User: How does an antibody grip a surface where acidic side chains, which are costly to pull from water, lie among small nonpolar patches? The target is a response regulator receiver domain-containing protein from Fulvimarina manganoxydans.

Target: MSMSVVIVEDEALIALDLEGIVEDAGFTVAGIAIDMAEALSIVAAAKVDVAIVDLRLAKGCSGLETARHLRMHHGVATLFVSGSMSEDLVRQALSLAPVGFVEKPFTPTQIRQPLDAAHYLKRHIAL

Starting Fv: VH: EVQLVESGGGLVQPGGSLRLSCAASGFTFSDSRMHWVRQAPGKGLEWVASIRVSSGATYYADSVKGRFTISADTSKNTAYLQMNSLRAEDTAVYYCARQHLFHLDYWGQGTLVTVSS VL: DIQMTQSPSSLSASVGDRVTITCRASQRVSLDLALAWYQQKPGKAPKLLIYSVTTLQSGVPSRFSGSRSGTDFTLTISSLQPEDFATYYCQQYKFSSRLTFGQGTKVEIK

Predicted complex (target, then binder):
Amino acid sequence: MSMSVVIVEDEALIALDLEGIVEDAGFTVAGIAIDMAEALSIVAAAKVDVAIVDLRLAKGCSGLETARHLRMHHGVATLFVSGSMSEDLVRQALSLAPVGFVEKPFTPTQIRQPLDAAHYLKRHIAL
Amino acid sequence: EVQLVESGGGLVQPGGSLRLSCAASGFTFSDSRMHWVRQAPGKGLEWVASIRVSSGATYYADSVKGRFTISADTSKNTAYLQMNSLRAEDTAVYYCARQHLFHLDYWGQGTLVTVSS
Amino acid sequence: DIQMTQSPSSLSASVGDRVTITCRASQRVSLDLALAWYQQKPGKAPKLLIYSVTTLQSGVPSRFSGSRSGTDFTLTISSLQPEDFATYYCQQYKFSSRLTFGQGTKVEIK
Repeated sequence: MSMSVVIVEDEALIALDLEGIVEDAGFTVAGIAIDMAEALSIVAAAKVDVAIVDLRLAKGCSGLETARHLRMHHGVATLFVSGSMSEDLVRQALSLAPVGFVEKPFTPTQIRQPLDAAHYLKRHIAL
Repeated sequence: EVQLVESGGGLVQPGGSLRLSCAASGFTFSDSRMHWVRQAPGKGLEWVASIRVSSGATYYADSVKGRFTISADTSKNTAYLQMNSLRAEDTAVYYCARQHLFHLDYWGQGTLVTVSS
Repeated sequence: DIQMTQSPSSLSASVGDRVTITCRASQRVSLDLALAWYQQKPGKAPKLLIYSVTTLQSGVPSRFSGSRSGTDFTLTISSLQPEDFATYYCQQYKFSSRLTFGQGTKVEIK
């Protein structure tokens, strides 16, 4: 079974672009969420291996807190995507052992490569 | 000018098979996401299947999963719906449509499939 | 599974009337832009009217408009014309290019 990915992104066109990149990499998109509540609902309803998470979400929602909850309670690894990131934010995100960090604007390769690496590790190390 | 033309509808007995075609023109077919949507007589619209042409990724409504297969041929700019194990409840007009963003901006004229003994 | 419930199921109105059609999502719509409205005239394919909740498709008359209030989405026809006799559908985007349509609202002209 291919790797399953949830996308946590409140900008609609970026979310659609990420969906296409994930599909082009041969993976399944389990859903698109604009905040933590939706992300948690998706992972509760289906098996998810990786989350692509925007560190800065609208309406005061924290991408970092979303990723922390997904990791701690669901074992979901994170690929972070964001505009400019402060050193403090990056330091906090590293404690979650993320699959990678990608700055906006990004290329399809910048998203696909960390996902491919996560998929390889899933197939050859765990389970 | 974007155009979508469906064909292949007809009368078929339950358990039978049909293949629908959707000939596309006026846009880059290989970059598109194509959909089949059906409408039973006197009823509403029901989404059936979709394909992202570039990757071949496909998705199906639960009501048709395992019986229908969506595919695309980029050399012919054509999407297909292979319908197997047809049932009376599959009787409908079948539309193909092109996705833009989160909606279907262009639709074909539809092709009628009647499943009846 | 997300249900899109339209109301009313049908209505009769006179030329010149203001008509409103409501579509309610049973669950939160994930993206602000993931709601569209379609018009279907008898014997014809559906036609896109409004996308991204409020944006009018090119060539659609300005008497059509869309809005949102919470989980309720509304299509308004400000002054009904004879050619607006049709059935109207809302549509929500689900992940992975999956779609859900409302059951439709038939507008009949008296």

Reply: It has to offer the carboxylates charges or hydrogen bonds while covering the nonpolar patches. Here VH Arg33 and Arg52 pair with the target's helical Glu19, Glu23 and Asp24, and VL Arg28 with its Asp35 and Glu38. Numbering is sequential along each chain. All structures and outcomes here are computed predictions, not measurements.

User: What does VL L31F do?

Reply: VL Leu31, in CDR-L1, touches only the target's Ile34. The mutation is predicted to stabilize the complex and is carried forward. Phenylalanine keeps that contact and also reaches the target's Asp10, Glu11, Ala12, Ala15 and Ile32, so a broad ring probably fills this patch better.

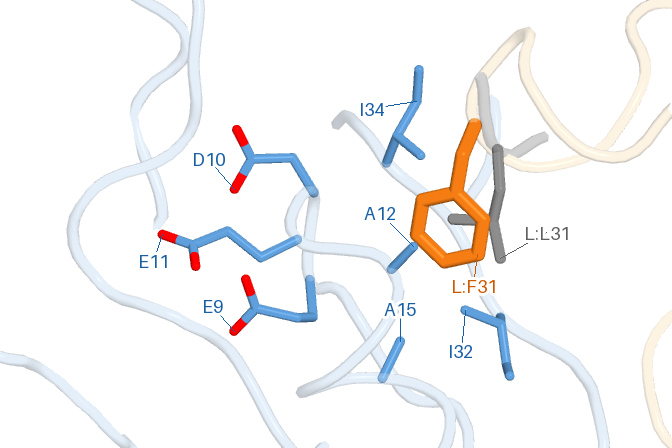
VL L31F near target Ala12, Ala15, Ile32 and Ile34, with the old side chain gray, the new one orange and the target's residues blue. Dashes in these pictures mark polar contacts in a single prediction; the discussion ignores those that don't recur across predictions.

User: And VH F102H?

Reply: VH Phe102, in CDR-H3, rests against the target's Ala12 and Leu16. This design ranks far worse than the best design so far, and no reliable binding arrangement emerges. Histidine is smaller and more polar, which likely suits this nonpolar helix face poorly.

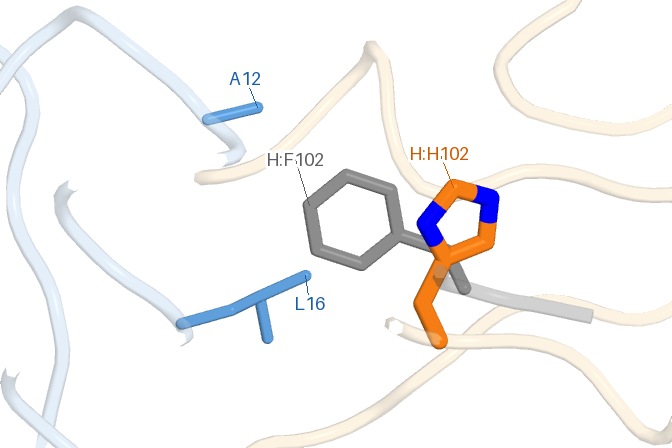
VH F102H beside target Ala12 and Leu16.

User: What about VL F95Y?

Reply: VL Phe95, in CDR-L3, lies along the target's loop at Ala30, Gly31 and Ile32. The ranking hardly moves, so phenylalanine stays. Tyrosine covers the same residues, suggesting that the ring does the work and the hydroxyl is tolerated.

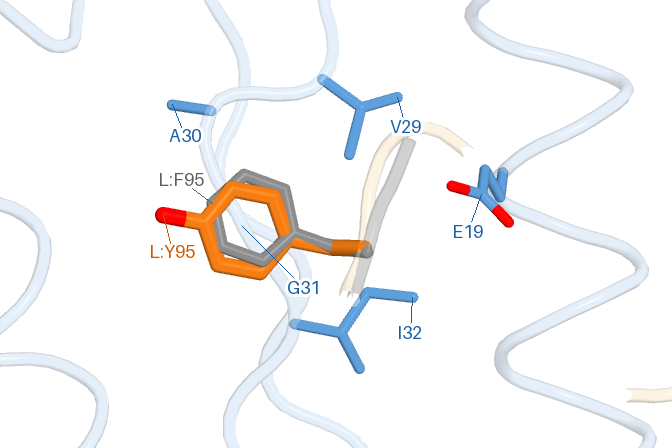
VL F95Y along target Val29 to Ile32.

User: Suppose it comes as VH S54K + VH S55N + VL F95Y?

Reply: In CDR-H2, VH Ser54 hydrogen-bonds to the target's Asp24, and VH Ser55 sits against its Glu23 and Asp24; VL Phe95 covers the loop just described. Together the mutations are predicted to destabilize the complex greatly, leaving the antibody's placement uncertain. Since F95Y alone is neutral, suspicion falls on the serine replacements, which may crowd the helix.

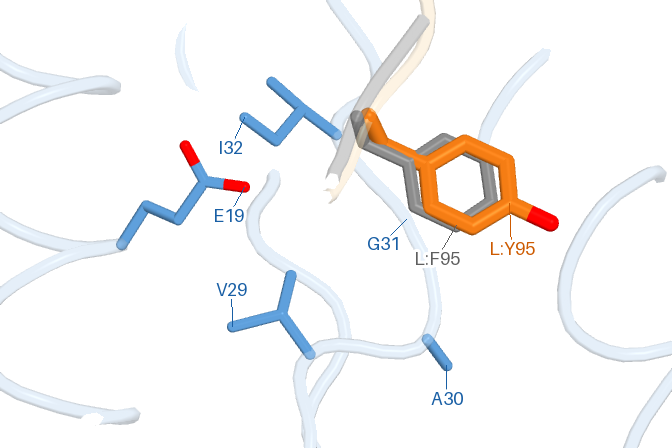
The VL F95Y part of this design, near target Ala30, Gly31 and Ile32.

User: How does VH R33E + VH R52Y + VH F102W fare?

Reply: VH Arg33, in CDR-H1, forms salt bridges with the target's Glu19 and Glu23. VH Arg52, in CDR-H2, bridges its Glu23 and Asp24 and touches Gly20, while VH Phe102 covers its Ala12 and Leu16. The design ranks far worse, with no dependable model of the complex. Removing two positive charges and facing acids with another acid is a plausible cause, though no mutation is isolated.

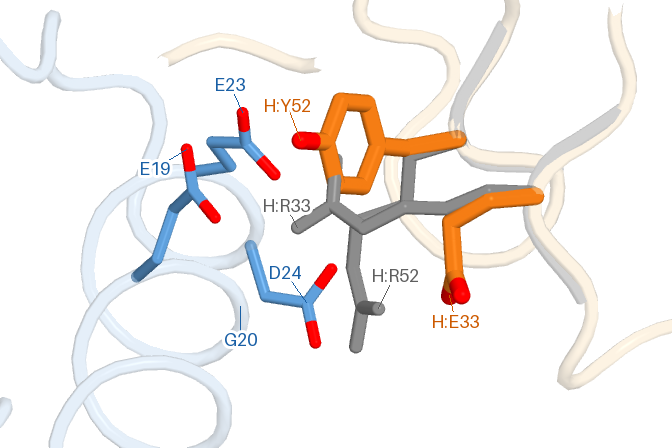
VH R52Y and VH R33E, overlaid on the earlier design's pose, near target Glu19, Gly20, Glu23 and Asp24.

User: And VH R52Y + VH S54R + VH L101K?

Reply: VH Arg52 and Ser54 both hold the target's Asp24, and VH Leu101, in CDR-H3, touches its Leu13. A large destabilization is predicted, and the contacts cannot be assigned. Extra positive charge is apparently not enough: the lost salt bridges, bulk in place of serine, or lysine beside a nonpolar residue could each be responsible.

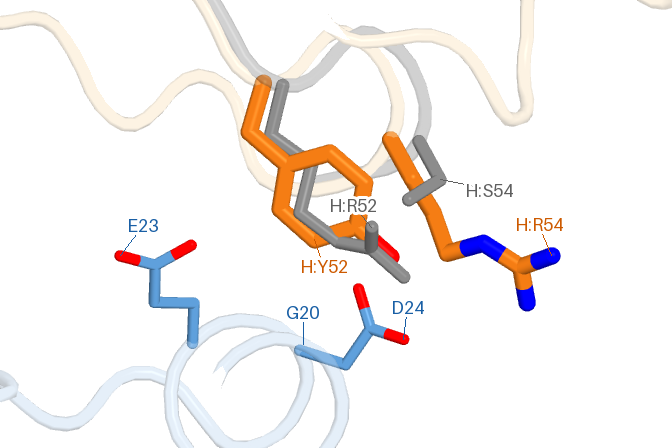
VH R52Y and VH S54R near target Gly20, Glu23 and Asp24.

User: What happens with VL F31I + VL Y93L + VL S96N?

Reply: VL Phe31 covers the patch around the target's Ala12 and Ile34. In CDR-L3, VL Tyr93 and the backbone of VL Ser96 hydrogen-bond to the target's Glu19, and that serine also bonds to its Val29 backbone. This combination ranks far worse and yields no trustworthy pose. Losing two aromatic rings may cost packing, but the asparagine could matter too.

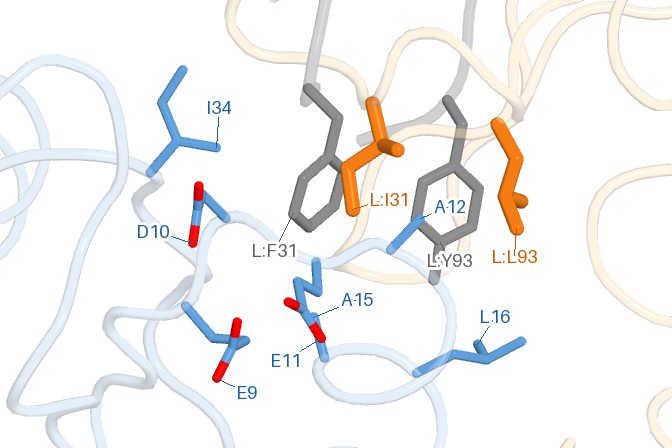
VL F31I and VL Y93L near target Ala12, Ala15, Leu16 and Ile34.

User: What does VL F95R do?

Reply: It replaces the ring lying on the target's Ala30, Gly31 and Ile32, and is predicted to destabilize the complex. Arginine leaves that loop and touches the target's Ile42 instead. The loop seems to prefer a flat ring to a flexible, charged chain.

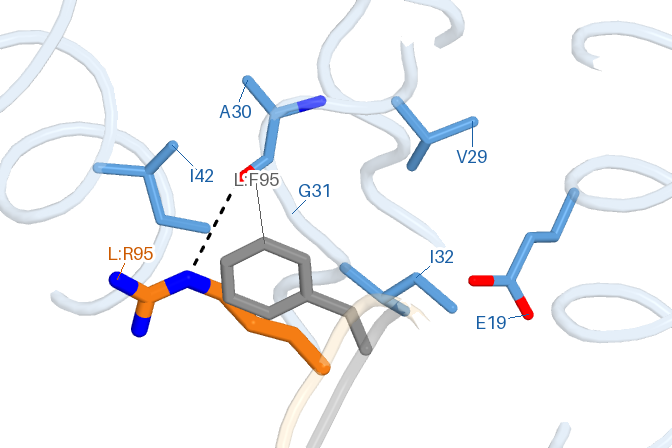
VL F95R with target Val29 to Ile32 and Ile42.

User: And VL Y93F?

Reply: This removes the hydroxyl that VL Tyr93 offers the target's Glu19. The design ranks about the same and is not kept. Phenylalanine makes no lasting target contact, and VL Arg28 loses its hold on the target's Ile34 and Asp35. The hydrogen bond appears dispensable, perhaps because Glu19 has other partners.

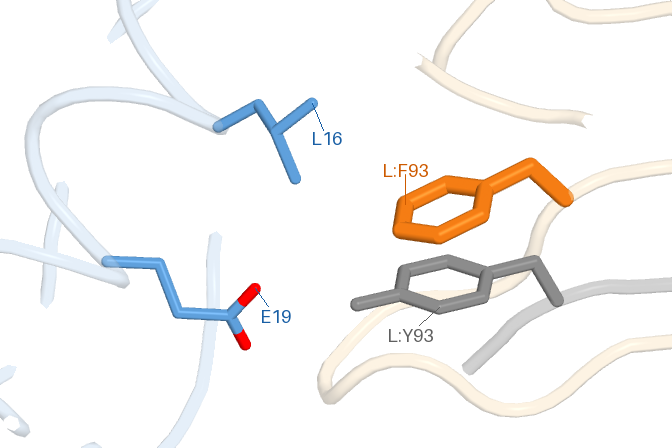
VL Y93F near target Leu16 and Glu19.

User: What about VH S55N by itself?

Reply: VH Ser55 nestles against the target's Glu23 and Asp24. Asparagine is predicted to destabilize the complex severely, and the antibody has no convincing placement. There may simply be too little room beside the helix. This mutation alone could account for the result of the earlier design containing it, so the effect of VH S54K remains unknown.

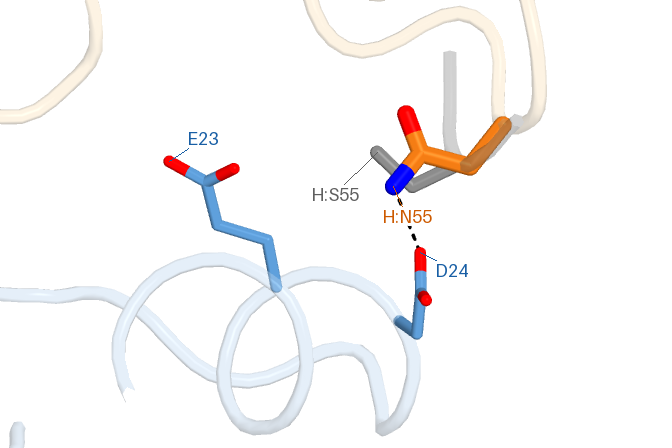
VH S55N beside target Glu23 and Asp24.

User: How about VH Y59F + VL F31I + VL S97Y?

Reply: VH Tyr59, in CDR-H2, hydrogen-bonds to the target's Glu23, VL Phe31 covers its Ala12 patch, and VL Ser97, in CDR-L3, only grazes its Glu19. The design ranks far worse, without a pose firm enough to interpret. Both designs containing F31I fare badly, consistent with a preference for a ring there, but the lost hydroxyl or the bulky new tyrosine could also be the cause.

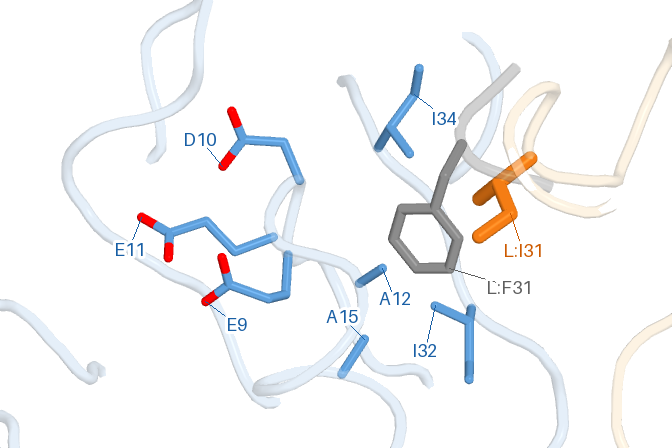
VL F31I, overlaid on the earlier design's pose, near target Ala12, Ala15, Ile32 and Ile34.

User: And VL F31W?

Reply: VL Phe31 spans the target's Asp10 to Ala12, plus Ala15, Ile32 and Ile34. Predicted stability is essentially unchanged, so phenylalanine remains. Tryptophan touches only the target's Ala12 and Ile32, and VL Arg28 slips off its Ile34. An aromatic face over the nonpolar center may matter more than reaching the edges.

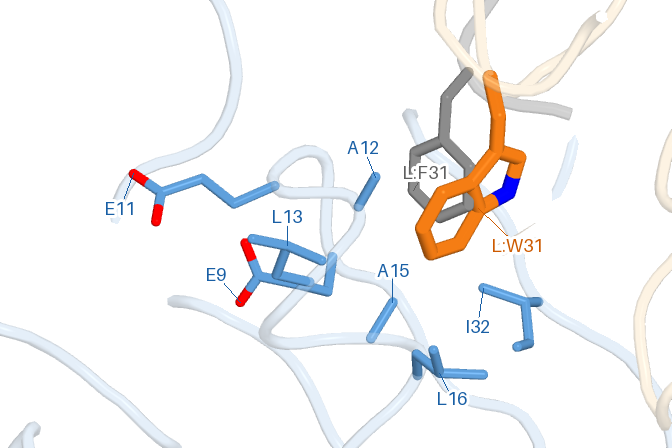
VL F31W near target Ala12, Ala15 and Ile32.

User: What comes of VH A57S + VL F95Y + VL S97G?

Reply: VH Ala57, in CDR-H2, touches the target's Glu23, VL Phe95 lies on its Ala30 to Ile32, and VL Ser97 brushes its Glu19. This design ranks better, and all three mutations join VL L31F in the best design so far.

VH Ser57 and VL Gly97 keep the old contacts, while VL Tyr95 adds a hydrogen bond to the target's Ala30 backbone. Nearby, VL Tyr93 now touches the target's Leu16, and VL Ser96 gains a hydrogen bond to its Glu19. Glycine might let CDR-L3 settle differently, but F95Y alone is neutral and the others are not isolated, so the gain belongs to the combination.

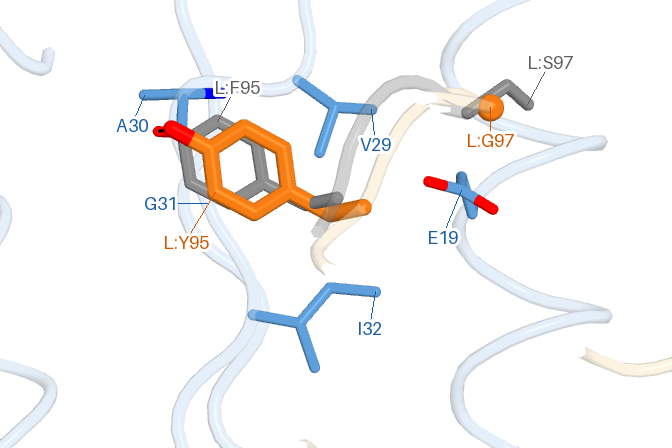
VL F95Y and VL S97G near target Glu19 and Val29 to Ile32.

User: What does VL Y93D do?

Reply: VL Tyr93 leans on the target's Leu16 and bonds to its Glu19. With aspartate, the design ranks far worse. The new residue makes no steady target contact and VL Tyr95 loses the target's Ala30, although VH Arg52 gains a salt bridge to its Glu23. Given that phenylalanine is tolerated in an earlier design, the likely trouble is the missing ring, repulsion from Glu19, or both.

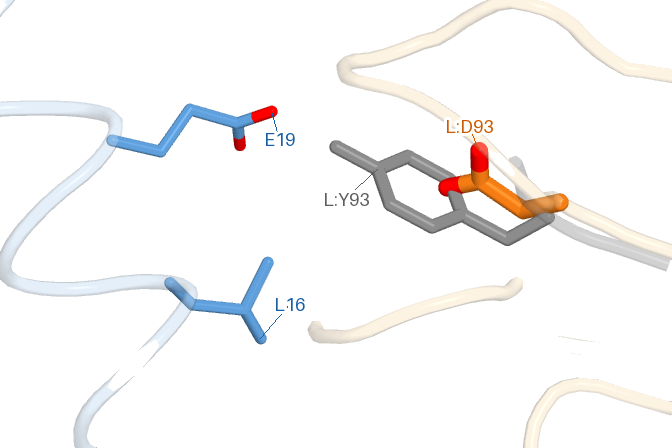
VL Y93D near target Leu16 and Glu19.

User: And VL L33E?

Reply: VL Leu33, in CDR-L1, touches the target's Ala12 in the starting design but has no consistent contact in the best design so far. Glutamate is predicted to stabilize the complex greatly and is kept. It rests against the target's Ala12, while VH Leu101 gains contacts with the target's Leu13 and Leu16, and VL Ser30 with its Ile34. The antibody may seat itself better overall, but these contacts do not explain why an acid helps against an acidic target.

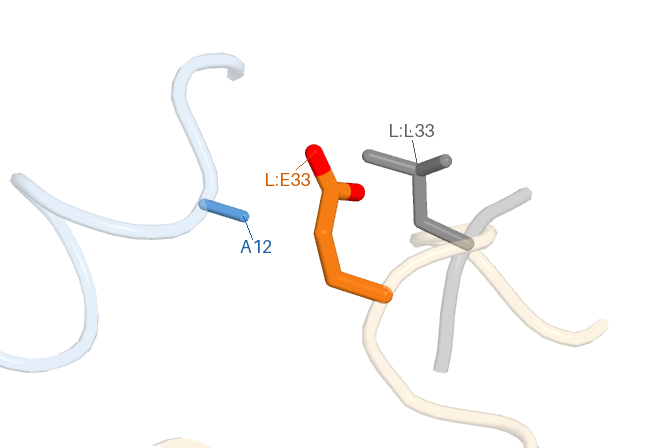
VL L33E beside target Ala12.

User: What about VL R28L + VL Y95H + VL S96G?

Reply: VL Arg28, in CDR-L1, pairs with the target's Asp35 and Glu38. VL Tyr95 covers its Val29 to Ile32 and bonds to the Ala30 backbone, and VL Ser96 bonds to its Glu19 and Glu23. The design ranks worse and is set aside.

Leucine scarcely reaches Glu38, histidine covers the loop without the hydrogen bond, and glycine retains only the backbone bond to Glu19. VH Leu101 also loses the target's Leu13 and Leu16, though VH Arg52 gains a bridge to its Glu23. The lost polar contacts and packing probably contribute, in unknown shares.

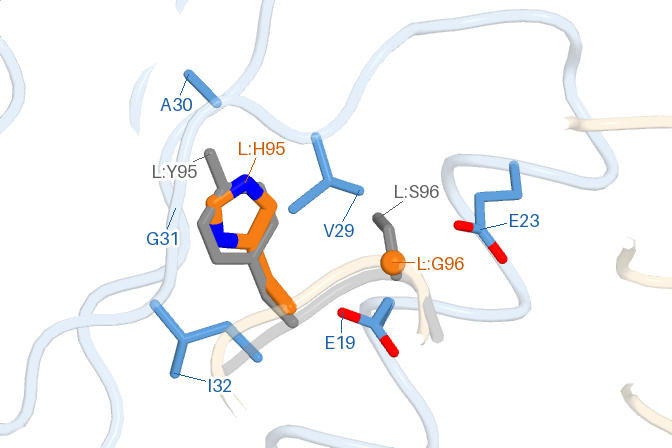
VL Y95H and VL S96G near target Glu19, Glu23 and Val29 to Ile32.

User: Which design is best overall?

Reply: It is VH A57S + VL L31F + VL L33E + VL F95Y + VL S97G, which ranks far better than the start and has a confidently predicted interface.

Its sequence: VH: EVQLVESGGGLVQPGGSLRLSCAASGFTFSDSRMHWVRQAPGKGLEWVASIRVSSGSTYYADSVKGRFTISADTSKNTAYLQMNSLRAEDTAVYYCARQHLFHLDYWGQGTLVTVSS VL: DIQMTQSPSSLSASVGDRVTITCRASQRVSFDEALAWYQQKPGKAPKLLIYSVTTLQSGVPSRFSGSRSGTDFTLTISSLQPEDFATYYCQQYKYSGRLTFGQGTKVEIK

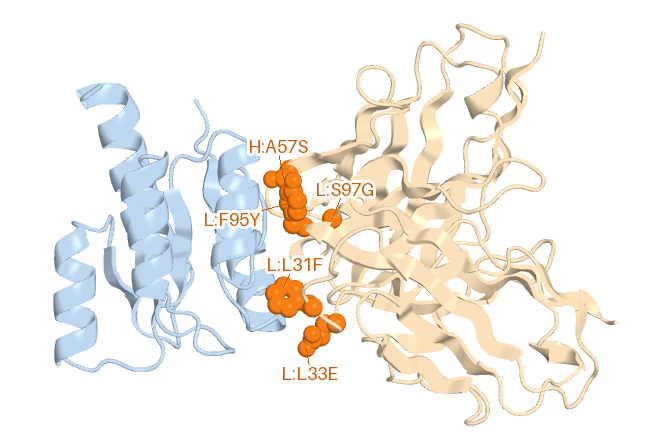
The whole final complex, with the target pale blue, the binder pale orange and side chains that differ from the start as orange spheres.

User: So what does this target want from a binder?

Reply: The predictions favor meeting the target's Glu19, Glu23 and Asp24 with VH Arg33 and Arg52, supported by hydrogen bonds from VH Ser54, VH Tyr59 and VL Ser96, while VL Arg28 pairs with its Asp35 and Glu38. These binder residues change only in combinations, so their individual worth is uncertain.

Single mutations give firmer guidance. They favor phenylalanine at VH 102 over the target's Ala12 and Leu16, phenylalanine or tryptophan at VL 31, phenylalanine or tyrosine at VL 93 and VL 95, a small serine at VH 55, and glutamate at VL 33. VH Ser57, VL Tyr95 and VL Gly97 are favored as a set.

The predictions argue against histidine at VH 102, asparagine at VH 55, aspartate at VL 93 and arginine at VL 95. They favor choosing charge position by position, rather than adding positive residues simply because the target is acidic.